Biochemist: The target is HicA, the toxin of a bacterial toxin-antitoxin pair: MKRKELLRHLRQHGCRQLREGGNHTVFFNPSNFKTSTVPRHNEIEDFLANKICKDLGIPLVKKR

The starting nanobody, numbered sequentially along its chain, is: ELQLVESGGGLVQAGGSLTVSCAASGRISGLLITGWSRQAPGKERELVAVIFRDGSIIYADTVKGRFTISRDNAKNTLYLQMNSLKPEDTAMYYCAAIRASPNPPIYWGQGTQVTVSG

Co-folded model of the target and the binder:
């Protein structure tokens, strides 16, 4: 899926991007203080997108 | 290993003010997040306020306009100024921090009790 779509989903569920170094971006869910990392590539594998959602304690983007 | 110690809690009358502090054992200027959560008896821990590394701030809707989070990077101390306190603000207040890493751990303090009577 497109990275922009995943980020929109994260933000719609209250997650916020954190600044960090390297090849990835840390996201934070203030409601449960959980974090996950999003690659900087424009395409994110669906499995990884769902793992990121699970890490943050928010609904999955794609059910499988 | 970052350690966080809260202080400044106590008993305050409704409508009153109180400041709680969080002393860190290391530098806080480079942390991704520093913030406060709280837990009332019989309830789950909830967000109060966070400061992100870029200086932006989020408050819970329940405290907006009444609470102010700040930090002093030179003293490695995080503050929460609480004004117009209500009985529902009664809780254990916990300091939290997140370091930069691919899967960053959350550091928690032991908490300081704030009790609002009236």
């Amino acid at each position: 899926m497109k990275r922009k779509e995943l980020l929109r989903h994260l933000r719609q569920h209250g997650c916020r991007q954190l600044r960090e170094g390297g090849n990835h971006t840390v996201f934070f869910n203030p409601s449960n203080f959980k974090t996950s990392t999003v690659p900087r590539h424009n395409e994110i594998e669906d499995f990884l997108a769902n793992k990121i959602c699970k890490d943050l304690g928010i609904p999955l983007v794609k059910k499988r | 290993e970052l350690q966080l110690v809260e202080s400044g809690g106590g008993l305050v009358q409704a409508g009153g003010s109180l400041t709680v502090s969080c002393a860190a054992s290391g530098r806080i200027s480079g942390l991704l997040i520093t913030g406060w959560s709280r837990q009332a008896p019989g309830k789950e821990r909830e967000l109060v306020a966070v400061i992100f590394r870029d200086g932006s701030i989020i408050y819970a809707d329940t405290v907006k306009g009444r609470f102010t989070i700040s930090r002093d990077n030179a003293k490695n101390t995080l503050y929460l100024q609480m004004n117009s306190l209500k009985p529902e603000d009664t809780a254990m207040y916990y300091c939290a921090a997140i370091r930069a890493s691919p899967n960053p751990p959350i550091y928690w303090g032991q908490g300081t009790q704030v009790t609002v009577s009236g």

Structural biologist: All structures and outcomes here are computed, not measured.

Biochemist: What do F52Y and S56D in the binder's CDR2 do?

Structural biologist: The variant is predicted to bind better. Y52 keeps phenylalanine's packing against target R16, L18 and F28, while D56 turns a hydrogen bond to R16 into a salt bridge. Charge pairing plausibly helps, though neither mutation is tested alone. Both carry forward.

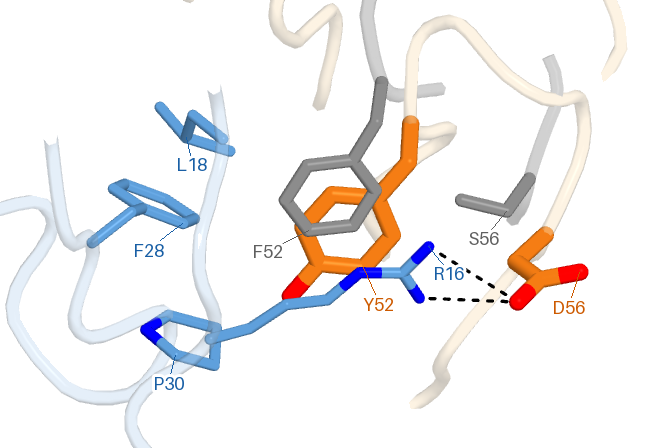
F52Y and S56D are shown with old side chains gray, new ones orange, and target R16, L18, F28 and P30 blue. The close-ups each come from a single predicted structure, whose polar contacts are dashed; some don't hold up in repeat predictions, and the text doesn't count them.

Biochemist: What about adding L32F in CDR1 and P102E in CDR3?

Structural biologist: Computed binding goes down. E102 gains a hydrogen bond to target H24, but F32 loses leucine's packing on target L18 and R19, and contacts with target F33 thin out. Neither mutation stays.

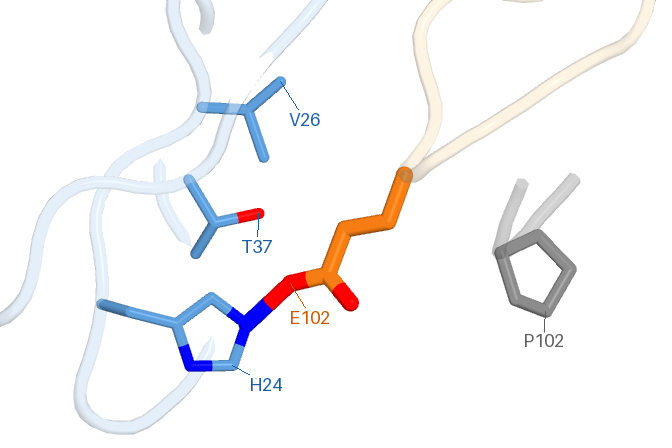
P102E is shown near target H24, V26 and T37, with the old binder overlaid on the new pose.

Biochemist: And I98V with I106P, both in CDR3?

Structural biologist: Predicted affinity decreases. The binder shifts, and the shorter V98 leaves target L18 and F28 for F33, which P106 still touches. Binder D54 also loses its salt bridge to target R16.

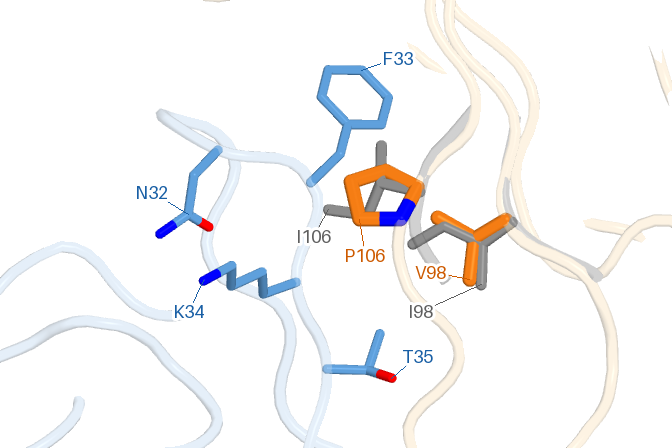
I98V and I106P are shown near target F33, K34 and T35, with the old binder overlaid on the new pose.

Biochemist: How do Y52W and CDR3's P104T fare?

Structural biologist: This variant is predicted to bind far worse. Y52 lay against target R16, L18 and F28, and P104 against V26. The model cannot place the new binder reliably, so contacts offer no explanation.

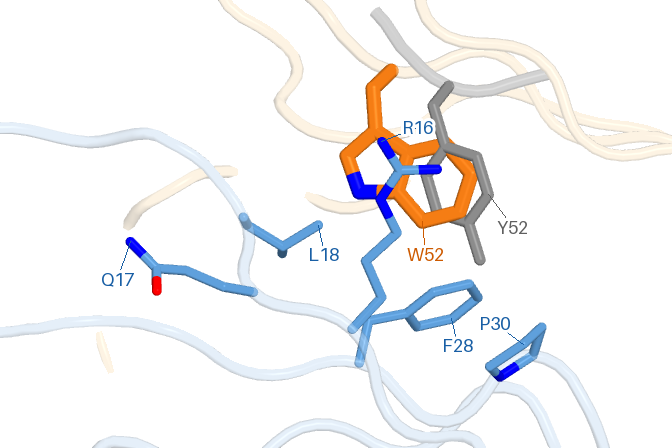
Y52W is shown with target R16, L18 and F28.

Biochemist: What about L32K with A96I in CDR3?

Structural biologist: Computed binding drops sharply, and no dependable complex emerges. A charge beside target L18, or extra bulk where alanine met target F33, might be responsible.

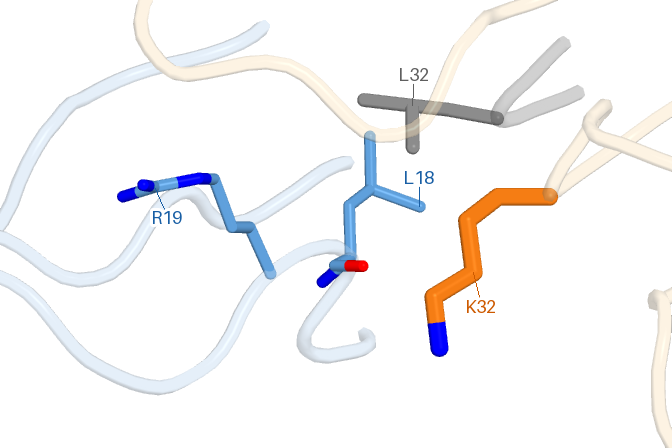
L32K is shown beside target L18 and R19.

Biochemist: And L32W alone?

Structural biologist: It is predicted to bind worse. Like phenylalanine, tryptophan loses hold of target L18 and R19, while binder I33, S37 and L47 lose target F33. A ring seems to fit less well than leucine's branched chain.

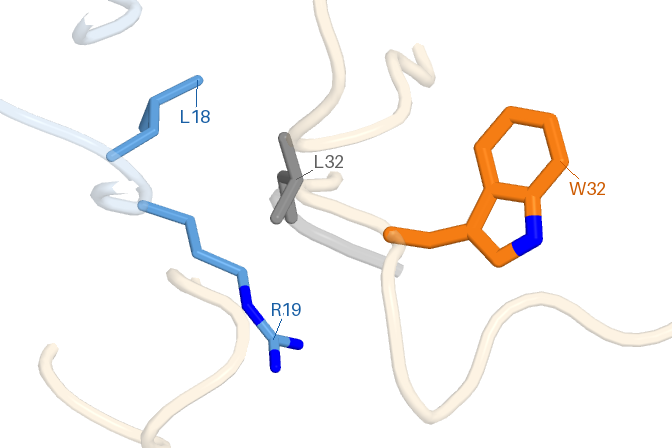
L32W is shown beside target L18 and R19.

Biochemist: What does I58W in CDR2 do?

Structural biologist: The variant is much less likely to bind, by the model. Isoleucine rested on target P30. Tryptophan may be too large there, but there is no trustworthy pose to check.

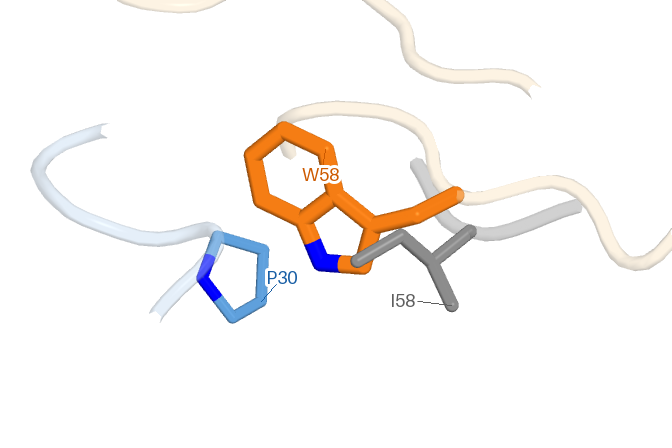
I58W is shown next to target P30.

Biochemist: And A100D in CDR3?

Structural biologist: Predicted affinity increases. Alanine had no consistent contact, whereas aspartate forms a salt bridge with target R19, which probably explains the gain. Binder P102 also gains a backbone hydrogen bond to target H24. A100D joins the best design so far.

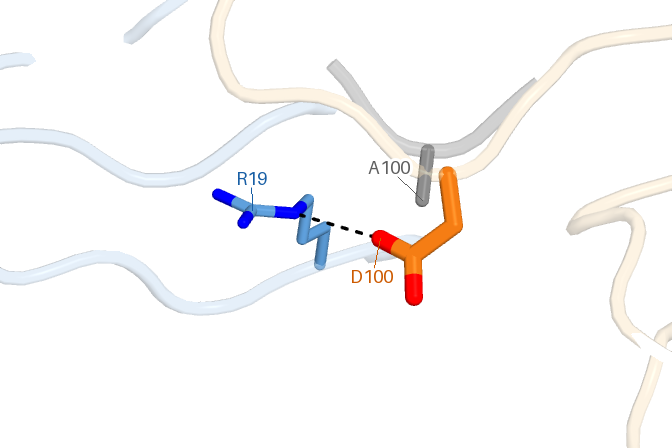
A100D is shown with target R19.

Biochemist: What happens with I106E?

Structural biologist: Computed binding goes down steeply. Glutamate trades isoleucine's packing on target F33 for a salt bridge to K34. Covering that ring seems worth more than the new charge pair.

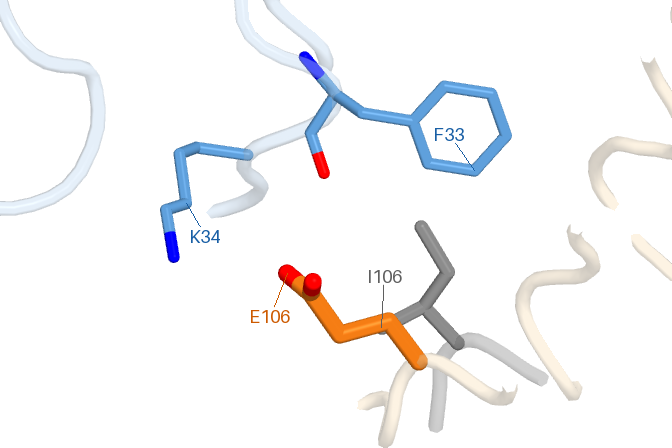
I106E is shown with target F33 and K34.

Biochemist: And D56S together with I106P?

Structural biologist: The pair is predicted to bind much worse. The salt bridge from position 56 to target R16 reverts to a hydrogen bond, and proline only grazes target F33. Either loss could matter.

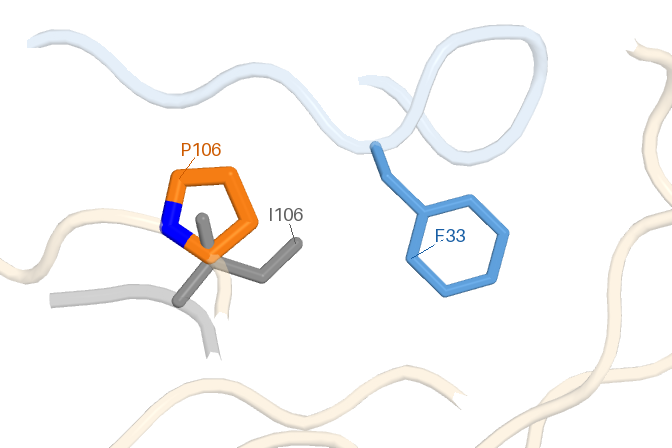
I106P is shown beside target F33.

Biochemist: What about V50N and Y52R in CDR2?

Structural biologist: Predicted affinity decreases greatly, and the binder's placement is uncertain. V50 touched target F33, which may not suit a polar amide, and arginine at 52 might repel target R16.

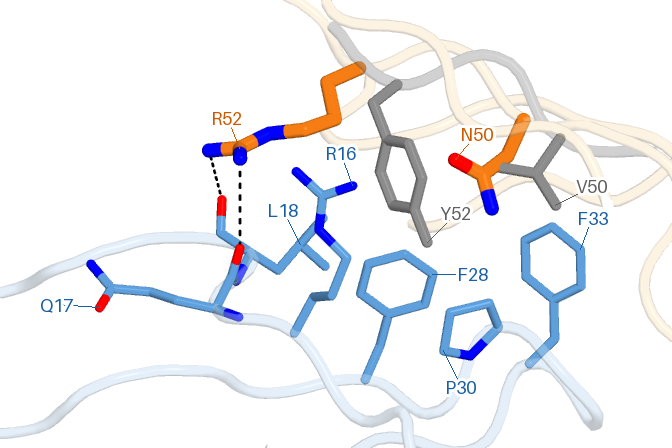
V50N and Y52R are shown with target R16, L18, F28 and F33.

Biochemist: How about L32Y with D100I?

Structural biologist: By the model, binding is far less likely. I100 lies against target L18 and R19 but cannot keep the salt bridge. Y32, like the other rings tried there, loses leucine's contacts.

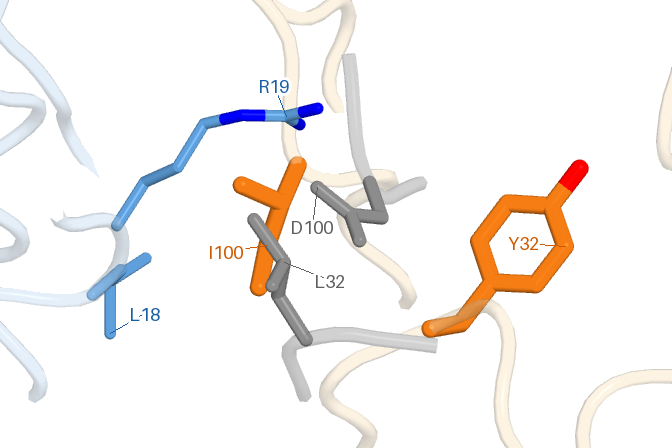
L32Y and D100I are shown with target L18 and R19.

Biochemist: And P102K with I106P?

Structural biologist: Computed binding falls a long way. K102 touches target H24 and makes a backbone hydrogen bond to T37, giving up proline's bond to H24 and packing on R19. P106 again scarcely reaches target F33, so the blame cannot be assigned.

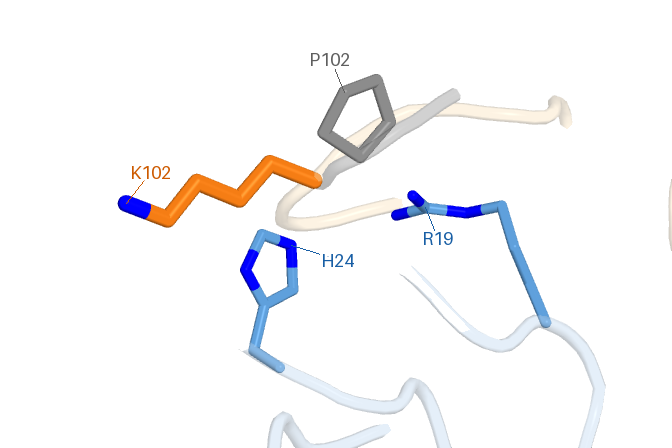
P102K is shown near target R19 and H24.

Biochemist: What does L32E do?

Structural biologist: Predicted affinity decreases. Glutamate keeps contact with target L18 but loses R19 rather than pairing with it. A nearby arginine does not guarantee a salt bridge.

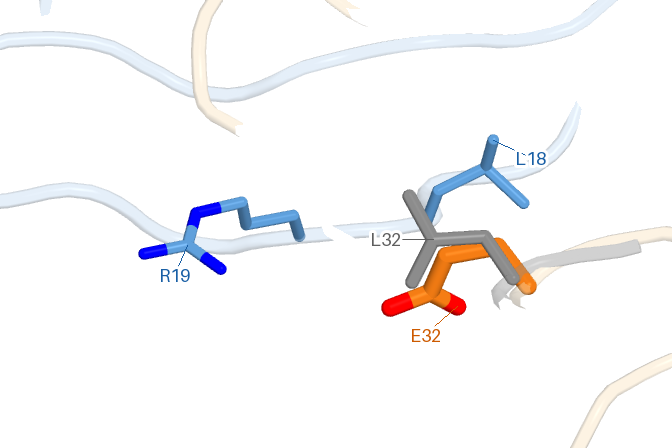
L32E is shown beside target L18 and R19.

Biochemist: And I58L with P104L?

Structural biologist: This variant is predicted to bind better. The leucines keep the same target partners, P30 and V26 respectively. Elsewhere, binder D56 and D100 add packing against their arginines, though some contacts vanish and binder R53 nears the like-charged target R19. The contacts do not clearly explain the gain. Both mutations carry forward.

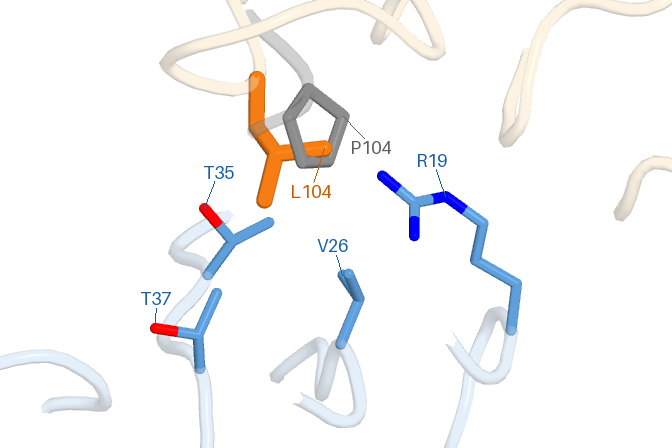
P104L is shown with target R19, V26, T35 and T37.

Biochemist: What about CDR2's D54T with A96D?

Structural biologist: Computed binding goes down sharply. T54 reduces a salt bridge with target R16 to a hydrogen bond. D96 puts a charge against target F33, which loses contact with binder V50 and W108. Both changes look costly.

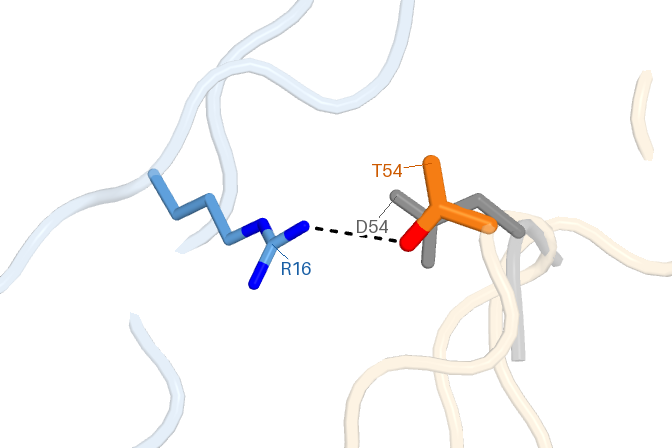
D54T is shown with target R16.

Biochemist: And V50Y with A96L?

Structural biologist: The variant is predicted to bind far worse. Y50 keeps target F28 and F33 and adds packing and a hydrogen bond at P30. However, L96 hardly meets target F33, and binder I33 and L47 lose it, suggesting that added bulk disrupts the fit.

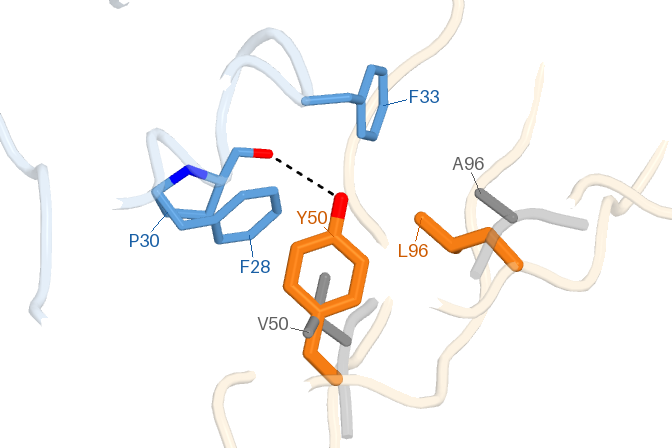
V50Y and A96L are shown with target F28, P30 and F33.

Biochemist: What do D56S and I106P do now that L58 and L104 are present?

Structural biologist: Predicted affinity again decreases greatly. Proline keeps contact with target F33 this time, but binder positions 54 and 56 both lose their salt bridges to target R16, and L104 leaves target V26.

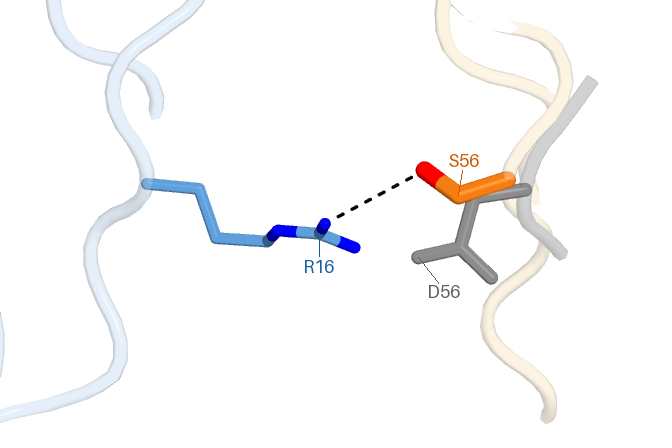
D56S is shown with target R16.

Biochemist: And L104Y?

Structural biologist: Computed binding is about unchanged. Tyrosine keeps target V26, adds R19, H24 and T37, and hydrogen bonds to H24. The extra contacts bring no clear benefit, so leucine stays.

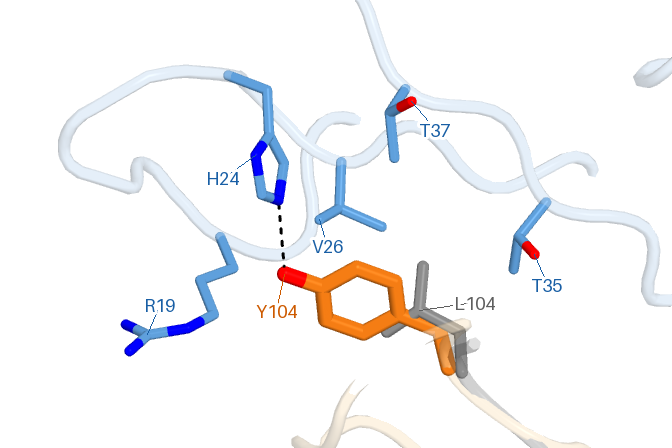
L104Y is shown with target R19, H24, V26 and T37.

Biochemist: Which design comes out best overall?

Structural biologist: The one carrying F52Y, S56D, I58L, A100D and P104L. It is predicted to bind far better than the start, with moderate confidence in the modelled interface: ELQLVESGGGLVQAGGSLTVSCAASGRISGLLITGWSRQAPGKERELVAVIYRDGDILYADTVKGRFTISRDNAKNTLYLQMNSLKPEDTAMYYCAAIRDSPNLPIYWGQGTQVTVSG

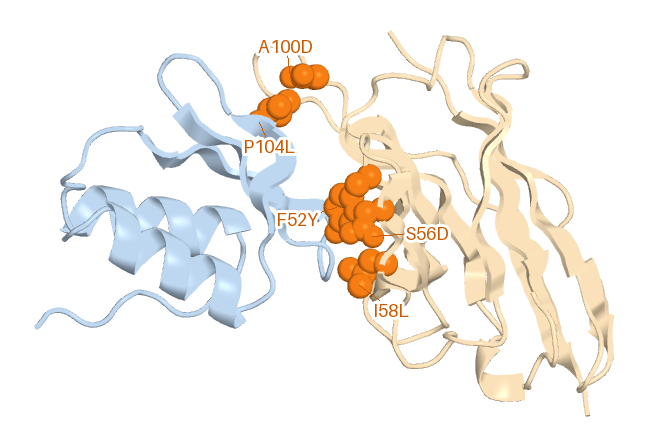
The final complex is shown with the target pale blue, the binder pale orange and the mutated side chains as orange spheres.

Biochemist: So what does this target want from a binder?

Structural biologist: The predictions favor hydrophobic packing flanked by acidic side chains. Target F33 is surrounded by binder I33, V50, A96 and I106, plus framework L47 and W108. Target L18 and F28 are covered by the binder's aliphatic L32, I33 and I98 and aromatic Y52. Leucines at 58 and 104 meet target P30 and V26, and 104 also tolerates tyrosine. Aspartates at 54 and 56 pair with target R16, and another at 100 with R19.

Single mutations argue against tryptophan at 32 or 58 and glutamate at 32 or 106. Paired mutations argue, less directly, against removing the aspartates, proline at 106, tryptophan or arginine at 52, and bulky or polar residues at 50 and 96. Overall, the predictions favor adding a charge where it reaches an arginine without sacrificing hydrophobic packing.